# Mutations in a minibinder against a Bacillota thioesterase

The target is a thioesterase from Bacillota.

Target sequence: MHVWDAEIRVRYGETDKMGIVYYSNYFNWFEIGRTEFFRSLGMSYRSLEEKNVMLPVIDAQCKYFSSALYDDLIVIRTRLEFIKGTRLKFLYDIIRKEDNKLLAQGYTEHPFTNLEKKPINLKKVMPEVYEMLAKCCD

Starting binder sequence: GIEPVERSDETVNVGGYDVRVVTSVTYDRDEKDYDADVDELTPLEPLAPNLELFAWYDVDEDRATVTVRVVLVNVATGTALAQVVFVIPFGRVN

Structure prediction before any mutation:
């Protein structure tokens, strides 16, 4: 099973007046996590789009256990829960590095589509990429 | 080659929108397996702002079915508002 950790530092602009990270920023962190997950495998969203493959988000959830604060160092731990020919699902753990505290958990689910937003079978259109991602779930 | 095996033309209701979904089930003689194409995914009335439709499908060759899922998403919030699922049975080729 492949797990990839990305790190970010919470910026002032990501926090509200009380220094607490806005809930919507966790979904931006999920995006960082999955883009870095792809980069760790030698690919990028841009390279997939150049080959007429997109991964729109069709479902996303986040459970919040403790707040992230300004200047926290955050580990965004990303793994692929499953991949099928026409979709995949990522899982995320949001961890404060200083104390290893789990701050939030969530997922995103993505169909594979072309640029016209119609579903495609990744196993057929990019079989080597599909097999690489499928191995991440072992 | 790729040959057609089954075609579905259904109107389904997703989150209050009637959506026409046209699906072709195909057989690839070279790969000896089945796949599908969603040829149409069209709301009968315009979607409200920030709403989009997406679909995905699963082929179950053991059951000879294609399951299609259609999701209405608010793309400004990333929220799935509704979904519908339907099943297309197909006949196997030899």
């Amino acid at each position: 099973m492949h797990v990839w950790d990305a790190e970010i530092r919470v910026r002032y602009g990501e926090t509200d007046k009380m220094g607490i990270v806005y809930y919507s920023n966790y979904f931006n962190w999920f995006e960082i996590g999955r883009t870095e997950f792809f980069r760790s495998l030698g690919m990028s969203y841009r390279s997939l789009e150049e080959k007429n493959v997109m991964l729109p988000v069709i479902d996303a959830q986040c459970k919040y256990f403790s707040s992230a604060l300004y200047d926290d160092l955050i580990v965004i731990r990303t793994r692929l829960e499953f991949i099928k020919g026409t979709r995949l699902k990522f899982l995320y753990d949001i961890i404060r590095k200083e104390d290893n505290k789990l701050l939030a958990q969530g997922y995103t689910e993505h169909p594979f589509t072309n640029l016209e937003k119609k579903p495609i079978n990744l196993k057929k259109v990019m079989p080597e990429v599909y097999e690489m991602l499928a191995k991440c779930c072992d | 080659g790729i040959e057609p095996v089954e075609r579905s033309d259904e109107t389904v209701n997703v989150g209050g929108y009637d959506v026409r979904v046209v699906t072709s089930v195909t057989y690839d003689r070279d790969e000896k397996d089945y796949d599908a194409d969603v040829d149409e995914l069209t709301p009968l009335e315009p979607l409200a702002p920030n709403l989009e439709l997406f679909a995905w499908y699963d082929v179950d060759e053991d059951r000879a079915t294609v399951t299609v899922r259609v999701v209405l998403v608010n793309v400004a919030t990333g929220t799935a508002l509704a979904q519908v699922v339907f099943v297309i049975p197909f006949g196997r080729v030899n």

Every structure here is a prediction, and every statement about binding is inferred from those structures without any measurement.

1. The first candidate carries F54M and is predicted to bind more weakly than the starting design, which remains the incumbent. F54, on the binder's fourth strand, rests against target residues P56, I58 and K117. With methionine there, the binder cannot be placed reliably on the target. Methionine is also hydrophobic, but its flexible chain may fill this patch less well than a rigid ring.

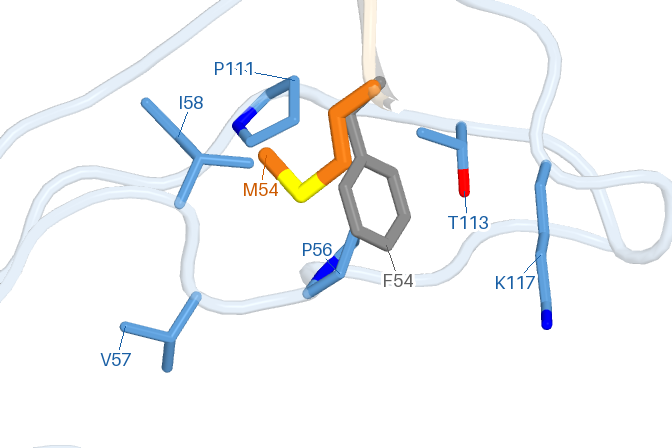
F54M overlaid on the earlier design's pose near target P56, I58 and K117, with the old side chain in gray, the new one in orange and target residues in blue. In every panel, a dashed line is a polar contact in that particular model; the description keeps to bonds found in a majority of the models.

2. With D58S, the binder is predicted to bind far more weakly, and the mutation is dropped. D58, also on the fourth strand, forms a salt bridge with target R87. Serine is shorter and uncharged, and the candidate has no dependable binding pose. The likely cause is the loss of a negative partner for the arginine.

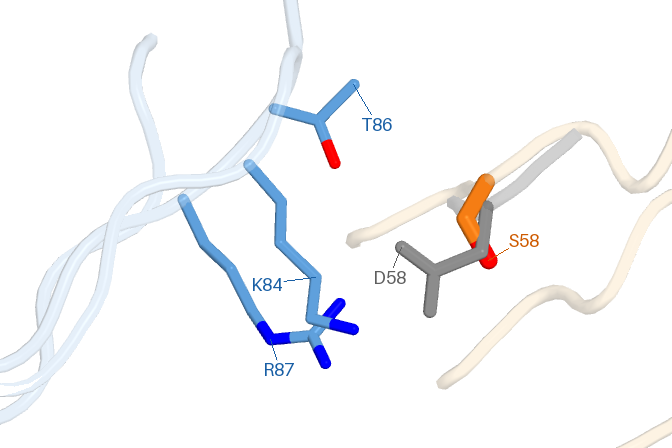
D58S overlaid on the earlier design's pose, beside target K84, T86 and R87.

3. Y57F gives a candidate predicted to bind far more weakly, so tyrosine stays. Binder Y57 lies against target T86 and P119 and hydrogen-bonds to T86 through its backbone. Phenylalanine lacks only the hydroxyl and could in principle keep these contacts, yet no convincing complex emerges. The hydroxyl seems to matter, although the contacts do not show why.

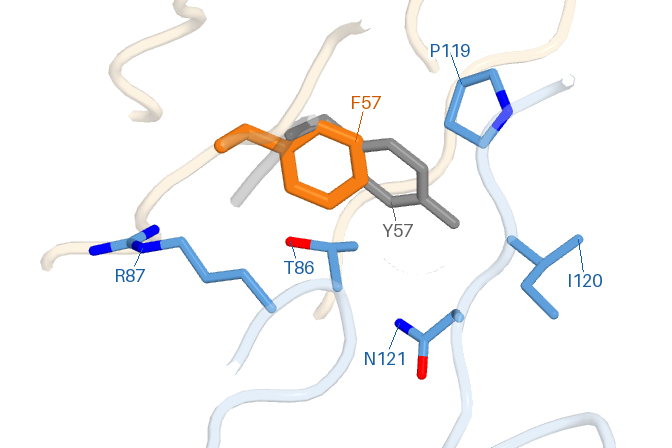
Y57F with target T86, P119 and N121.

4. The charge reversal E52K is predicted to make the binder bind far more weakly and is set aside. E52, on the fourth strand, leans on target K117 and forms a salt bridge with it. Lysine would bring two positive charges together, a plausible reason why this candidate's placement is uncertain.

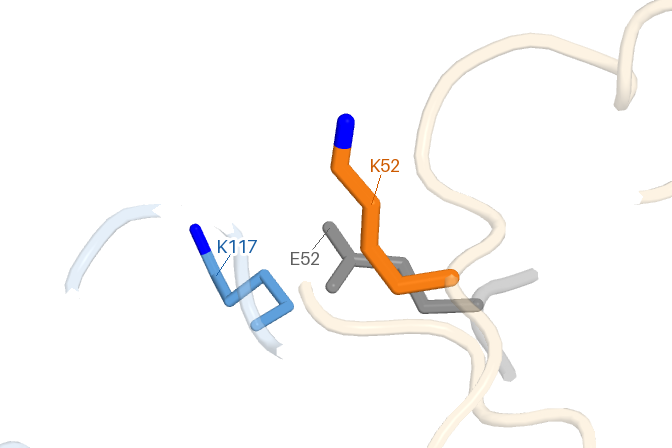
E52K beside target K117.

5. The G78L candidate is predicted to bind more tightly and becomes the incumbent. Glycine at this position on the sixth strand makes no consistent contact with the target, whereas leucine reaches target V57 and A60. Elsewhere, binder D35 gains contact with target K124. The improvement probably comes from covering a small hydrophobic patch that glycine, having no side chain, leaves open.

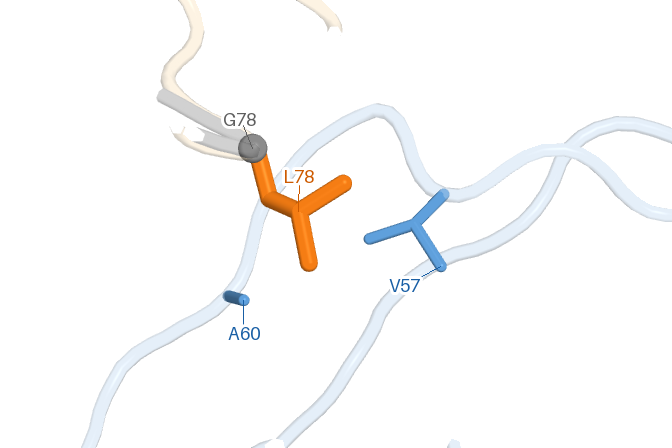
G78L with target V57 and A60.

6. Adding A80R yields a binder predicted to bind more tightly, and the mutation is carried forward with G78L. A80, on the sixth strand, only grazes target I58. Arginine lies along target D59 and forms salt bridges with both D59 and E109. Its length and positive charge appear to suit an acidic patch that alanine cannot engage.

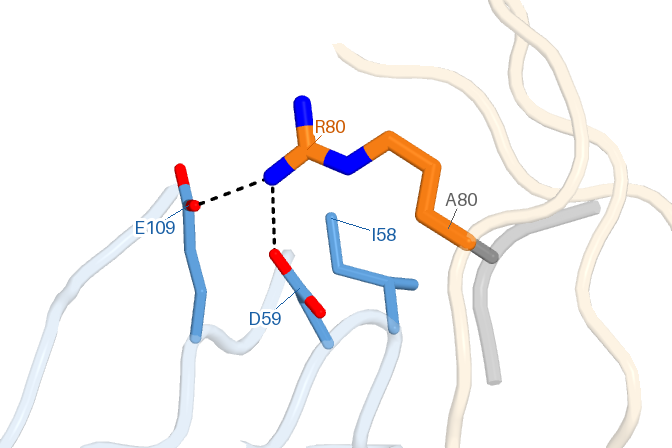
A80R with target I58, D59 and E109.

7. F54I leaves predicted binding essentially unchanged, and the incumbent keeps phenylalanine. Isoleucine retains the contacts with target P56 and I58 and exchanges K117 for P111. A backbone hydrogen bond between binder L78 and target A60, present in the incumbent, disappears, as does the salt bridge from binder R80 to target E109. A branched hydrophobic side chain can apparently stand in for the ring, so aromaticity itself seems unnecessary.

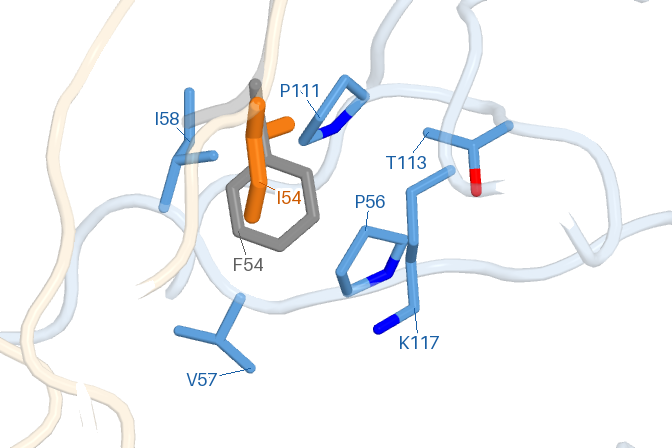
F54I among target P56, I58, P111 and K117.

8. The next candidate, F54S, is predicted to bind far more weakly and is discarded. Where phenylalanine covers target P56, I58 and K117, serine gives no trustworthy pose. It is probably too small and too polar for a surface formed by proline, isoleucine and the hydrocarbon stem of a lysine.

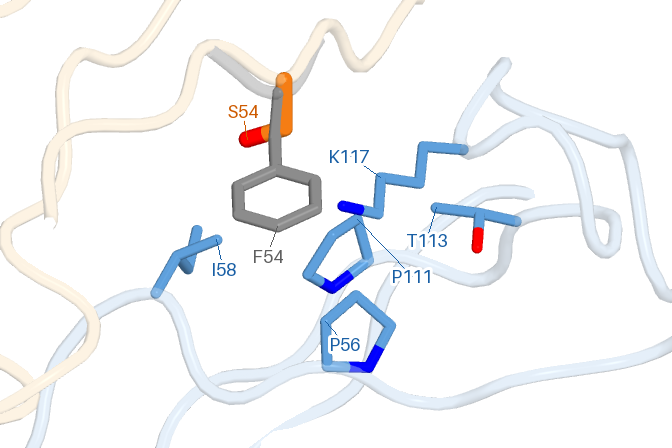
F54S overlaid on the earlier design's pose, near target P56, I58 and K117.

9. With L78V, the design is predicted to bind more weakly, so leucine is retained. Valine still touches target V57 and A60, but the backbone hydrogen bond to A60 is gone, and binder Y57 loses its contact with target P119. Valine is shorter and branches closer to the main chain, which may shift how the strand sits against the target.

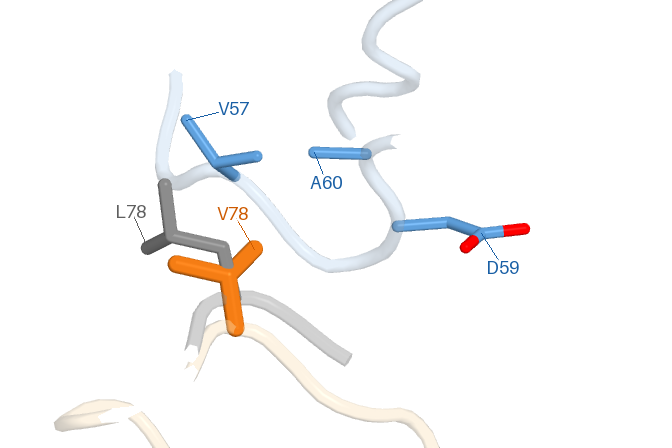
L78V with target V57, D59 and A60.

10. F54W produces a candidate predicted to bind more weakly, and the incumbent stands. Tryptophan keeps the contacts with target P56, I58 and K117 and adds T113, but binder V71 no longer meets target I58. The larger ring may gain its extra reach by disturbing the packing next to it. Touching more of the target at one position does not ensure a better interface overall.

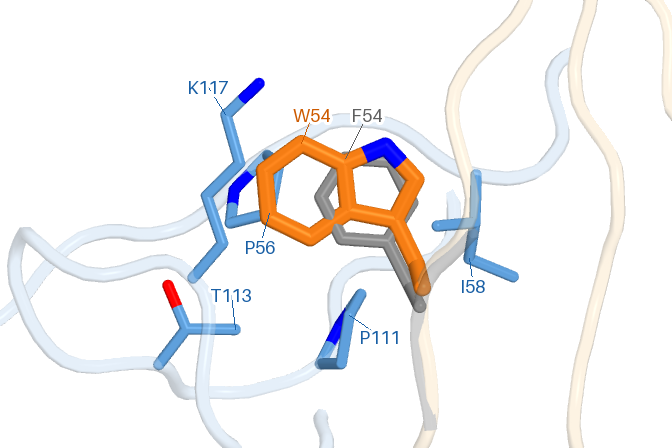
F54W among target P56, I58, T113 and K117.

11. The Y57S candidate is predicted to bind far more weakly and is not kept. Serine removes the ring that lies on target T86 and P119, and the binder's position on the target becomes uncertain. Serine does have a hydroxyl, but that group on a short side chain appears to be no substitute for tyrosine.

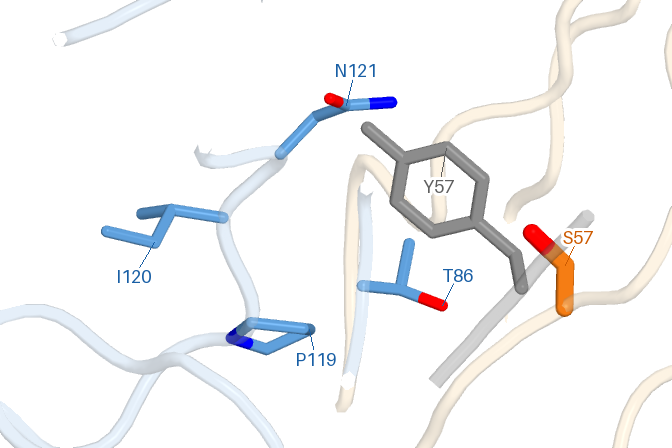
Y57S with target T86, P119, I120 and N121.

12. Carrying Y57L, the binder is predicted to bind far more weakly, so Y57 remains. Leucine could offer hydrophobic bulk to target T86 and P119, but no reliable complex is modelled. Since phenylalanine, serine and leucine all fare badly, the position seems to need tyrosine's ring and hydroxyl together.

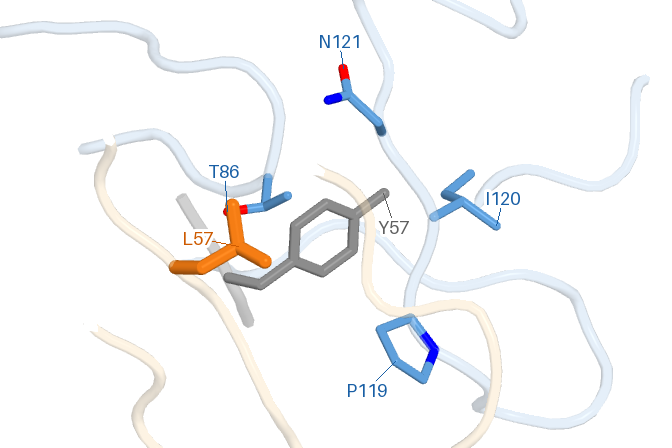
Y57L with target T86, P119, I120 and N121.

13. F54D is predicted to make the design bind far more weakly and is rejected. Aspartate puts a short, charged side chain where phenylalanine meets target P56, I58 and K117, and the candidate has no well-defined pose. Burying a carboxylate against nonpolar residues is costly, and any attraction to target K117 presumably fails to compensate.

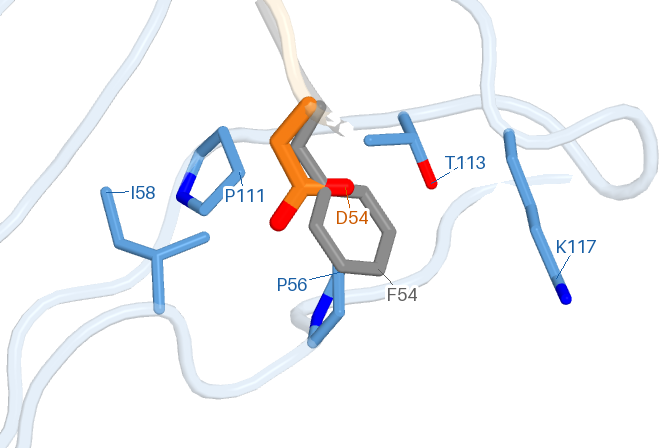
F54D overlaid on the earlier design's pose, near target P56, I58 and K117.

14. With W56F, the candidate is predicted to bind more tightly and takes over as the incumbent. Before the mutation, W56 on the fourth strand contacts target I58, T86 and R87. Phenylalanine keeps I58 and R87 and meets P111 in place of T86. The smaller ring may settle more snugly here. Tryptophan also reaches target P111 in the starting design, however, so that contact alone is an incomplete explanation.

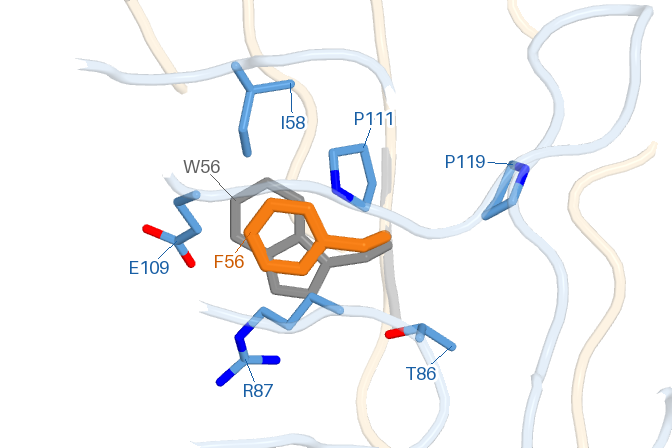
W56F among target I58, T86, R87 and P111.

15. R80L gives a binder predicted to bind far more weakly, and arginine stays. In the incumbent, R80 both lies against target D59 and forms a salt bridge with it. Leucine can mimic part of arginine's hydrocarbon stem but none of its charge, and the binder is no longer placed with confidence. Nonpolar bulk alone seems a poor match for this acidic spot.

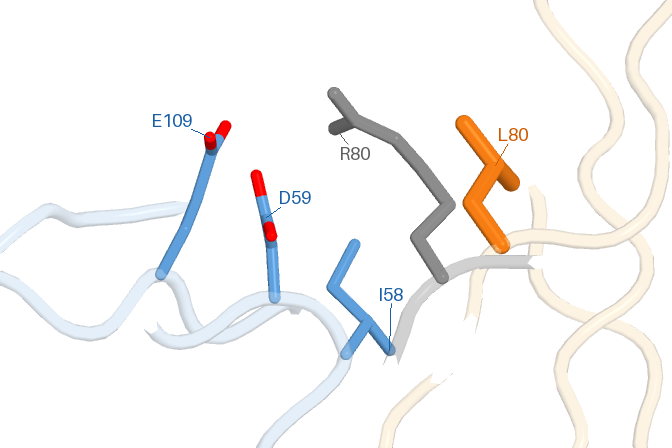
R80L with target I58, D59 and E109.

16. L78V, now made in the incumbent that contains F56, is predicted to bind far more weakly and is again dropped. Valine touches only target V57, losing both leucine's packing on target A60 and the backbone hydrogen bond to it. Binder D35 gains a contact with target K124. The penalty is larger than in candidate 9, possibly because A60 is now released altogether.

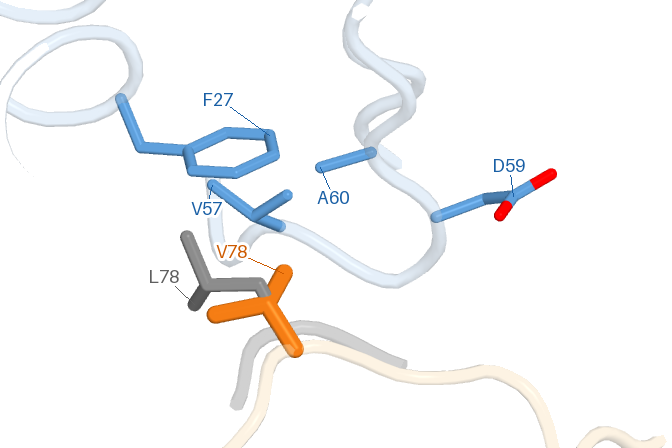
L78V with target F27, V57, D59 and A60.

17. The R80H candidate is predicted to bind far more weakly, leaving the incumbent in place. Histidine hydrogen-bonds to the backbone of target I58 but gives up the packing and salt bridge with D59. Other contacts shift too: binder D37 replaces D33 as the partner of target K124, binder F54 moves from target K117 to P111, and target N121 loses its packing with binder D35 while its backbone gains a hydrogen bond with binder Y57. Shorter and mostly neutral, histidine probably cannot anchor the sixth strand as arginine does.

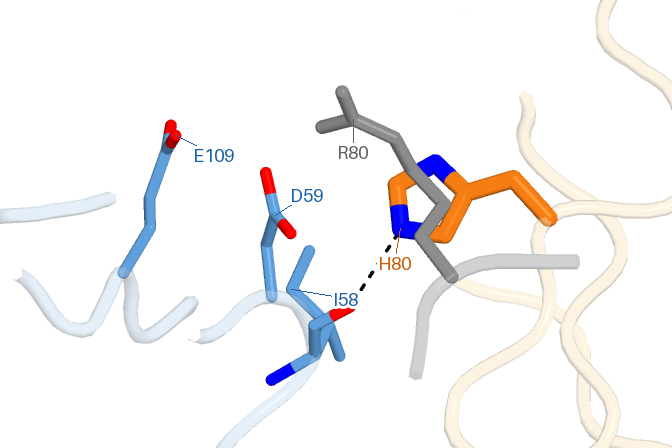
R80H with target I58, D59 and E109.

18. With R69Y, the binder is predicted to bind more tightly, and the mutation is kept. R69, on the fifth strand, has no persistent contact with the target, and tyrosine only brushes target R87. Binder R80 meanwhile gains a backbone-to-backbone hydrogen bond with target I58. Removing a positive charge near target R87 may relieve repulsion, but tyrosine's faint contact does not by itself explain the gain.

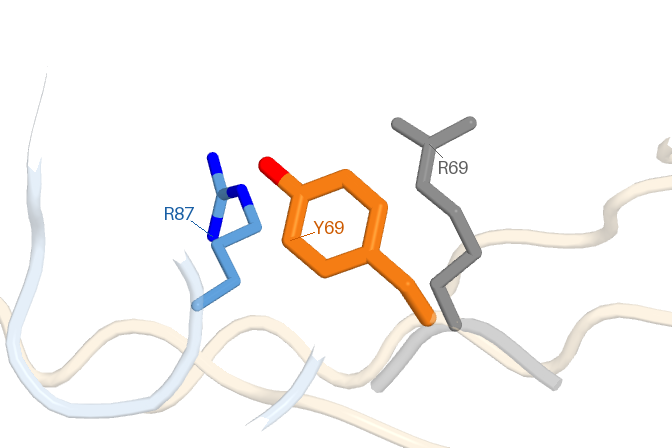
R69Y beside target R87.

The best design is candidate 18, which combines W56F, R69Y, G78L and A80R. It is predicted to bind far more tightly than the starting design, and its interface is modelled with confidence.

Final binder sequence: GIEPVERSDETVNVGGYDVRVVTSVTYDRDEKDYDADVDELTPLEPLAPNLELFAFYDVDEDRATVTVYVVLVNVATLTRLAQVVFVIPFGRVN

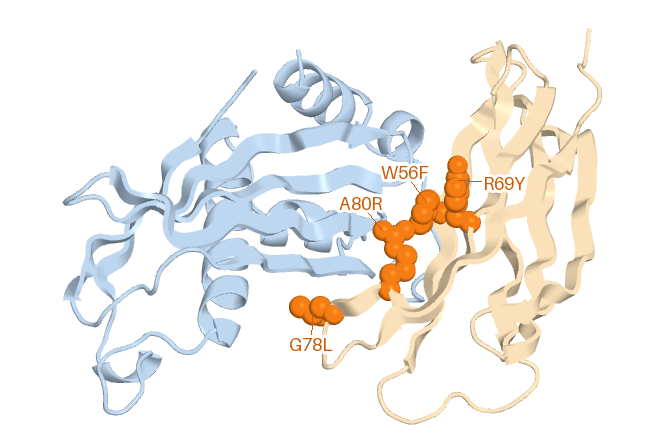
The whole final complex, with the target in pale blue, the binder in pale orange and the side chains that differ from the start as orange spheres.

The predictions favor a binder that covers the hydrophobic surface around target P56, I58 and P111 with side chains of well-matched size. Binder position 54 takes phenylalanine or isoleucine about equally well, and position 56 does better with phenylalanine than tryptophan, while binder V71 and V73 add packing on target I58. Position 57 calls for tyrosine against target T86 and P119. Position 78 favors leucine, which covers target V57 and A60 while its backbone pairs with that of A60.

Around this core, the predictions favor complementary charges: binder E52 against target K117, binder D58 against target R87, and binder R80 against target D59 and E109. Tyrosine is preferred to arginine at binder position 69, near target R87. Binder D28 and D33 also pair with target K124 in the final model, although no mutation tests them. The changes to avoid, by these predictions, are removing or reversing the charges at binder positions 52, 58 and 80, replacing Y57, and shortening L78. At position 54, methionine and tryptophan both carry a cost, and small polar or acidic side chains carry a much greater one.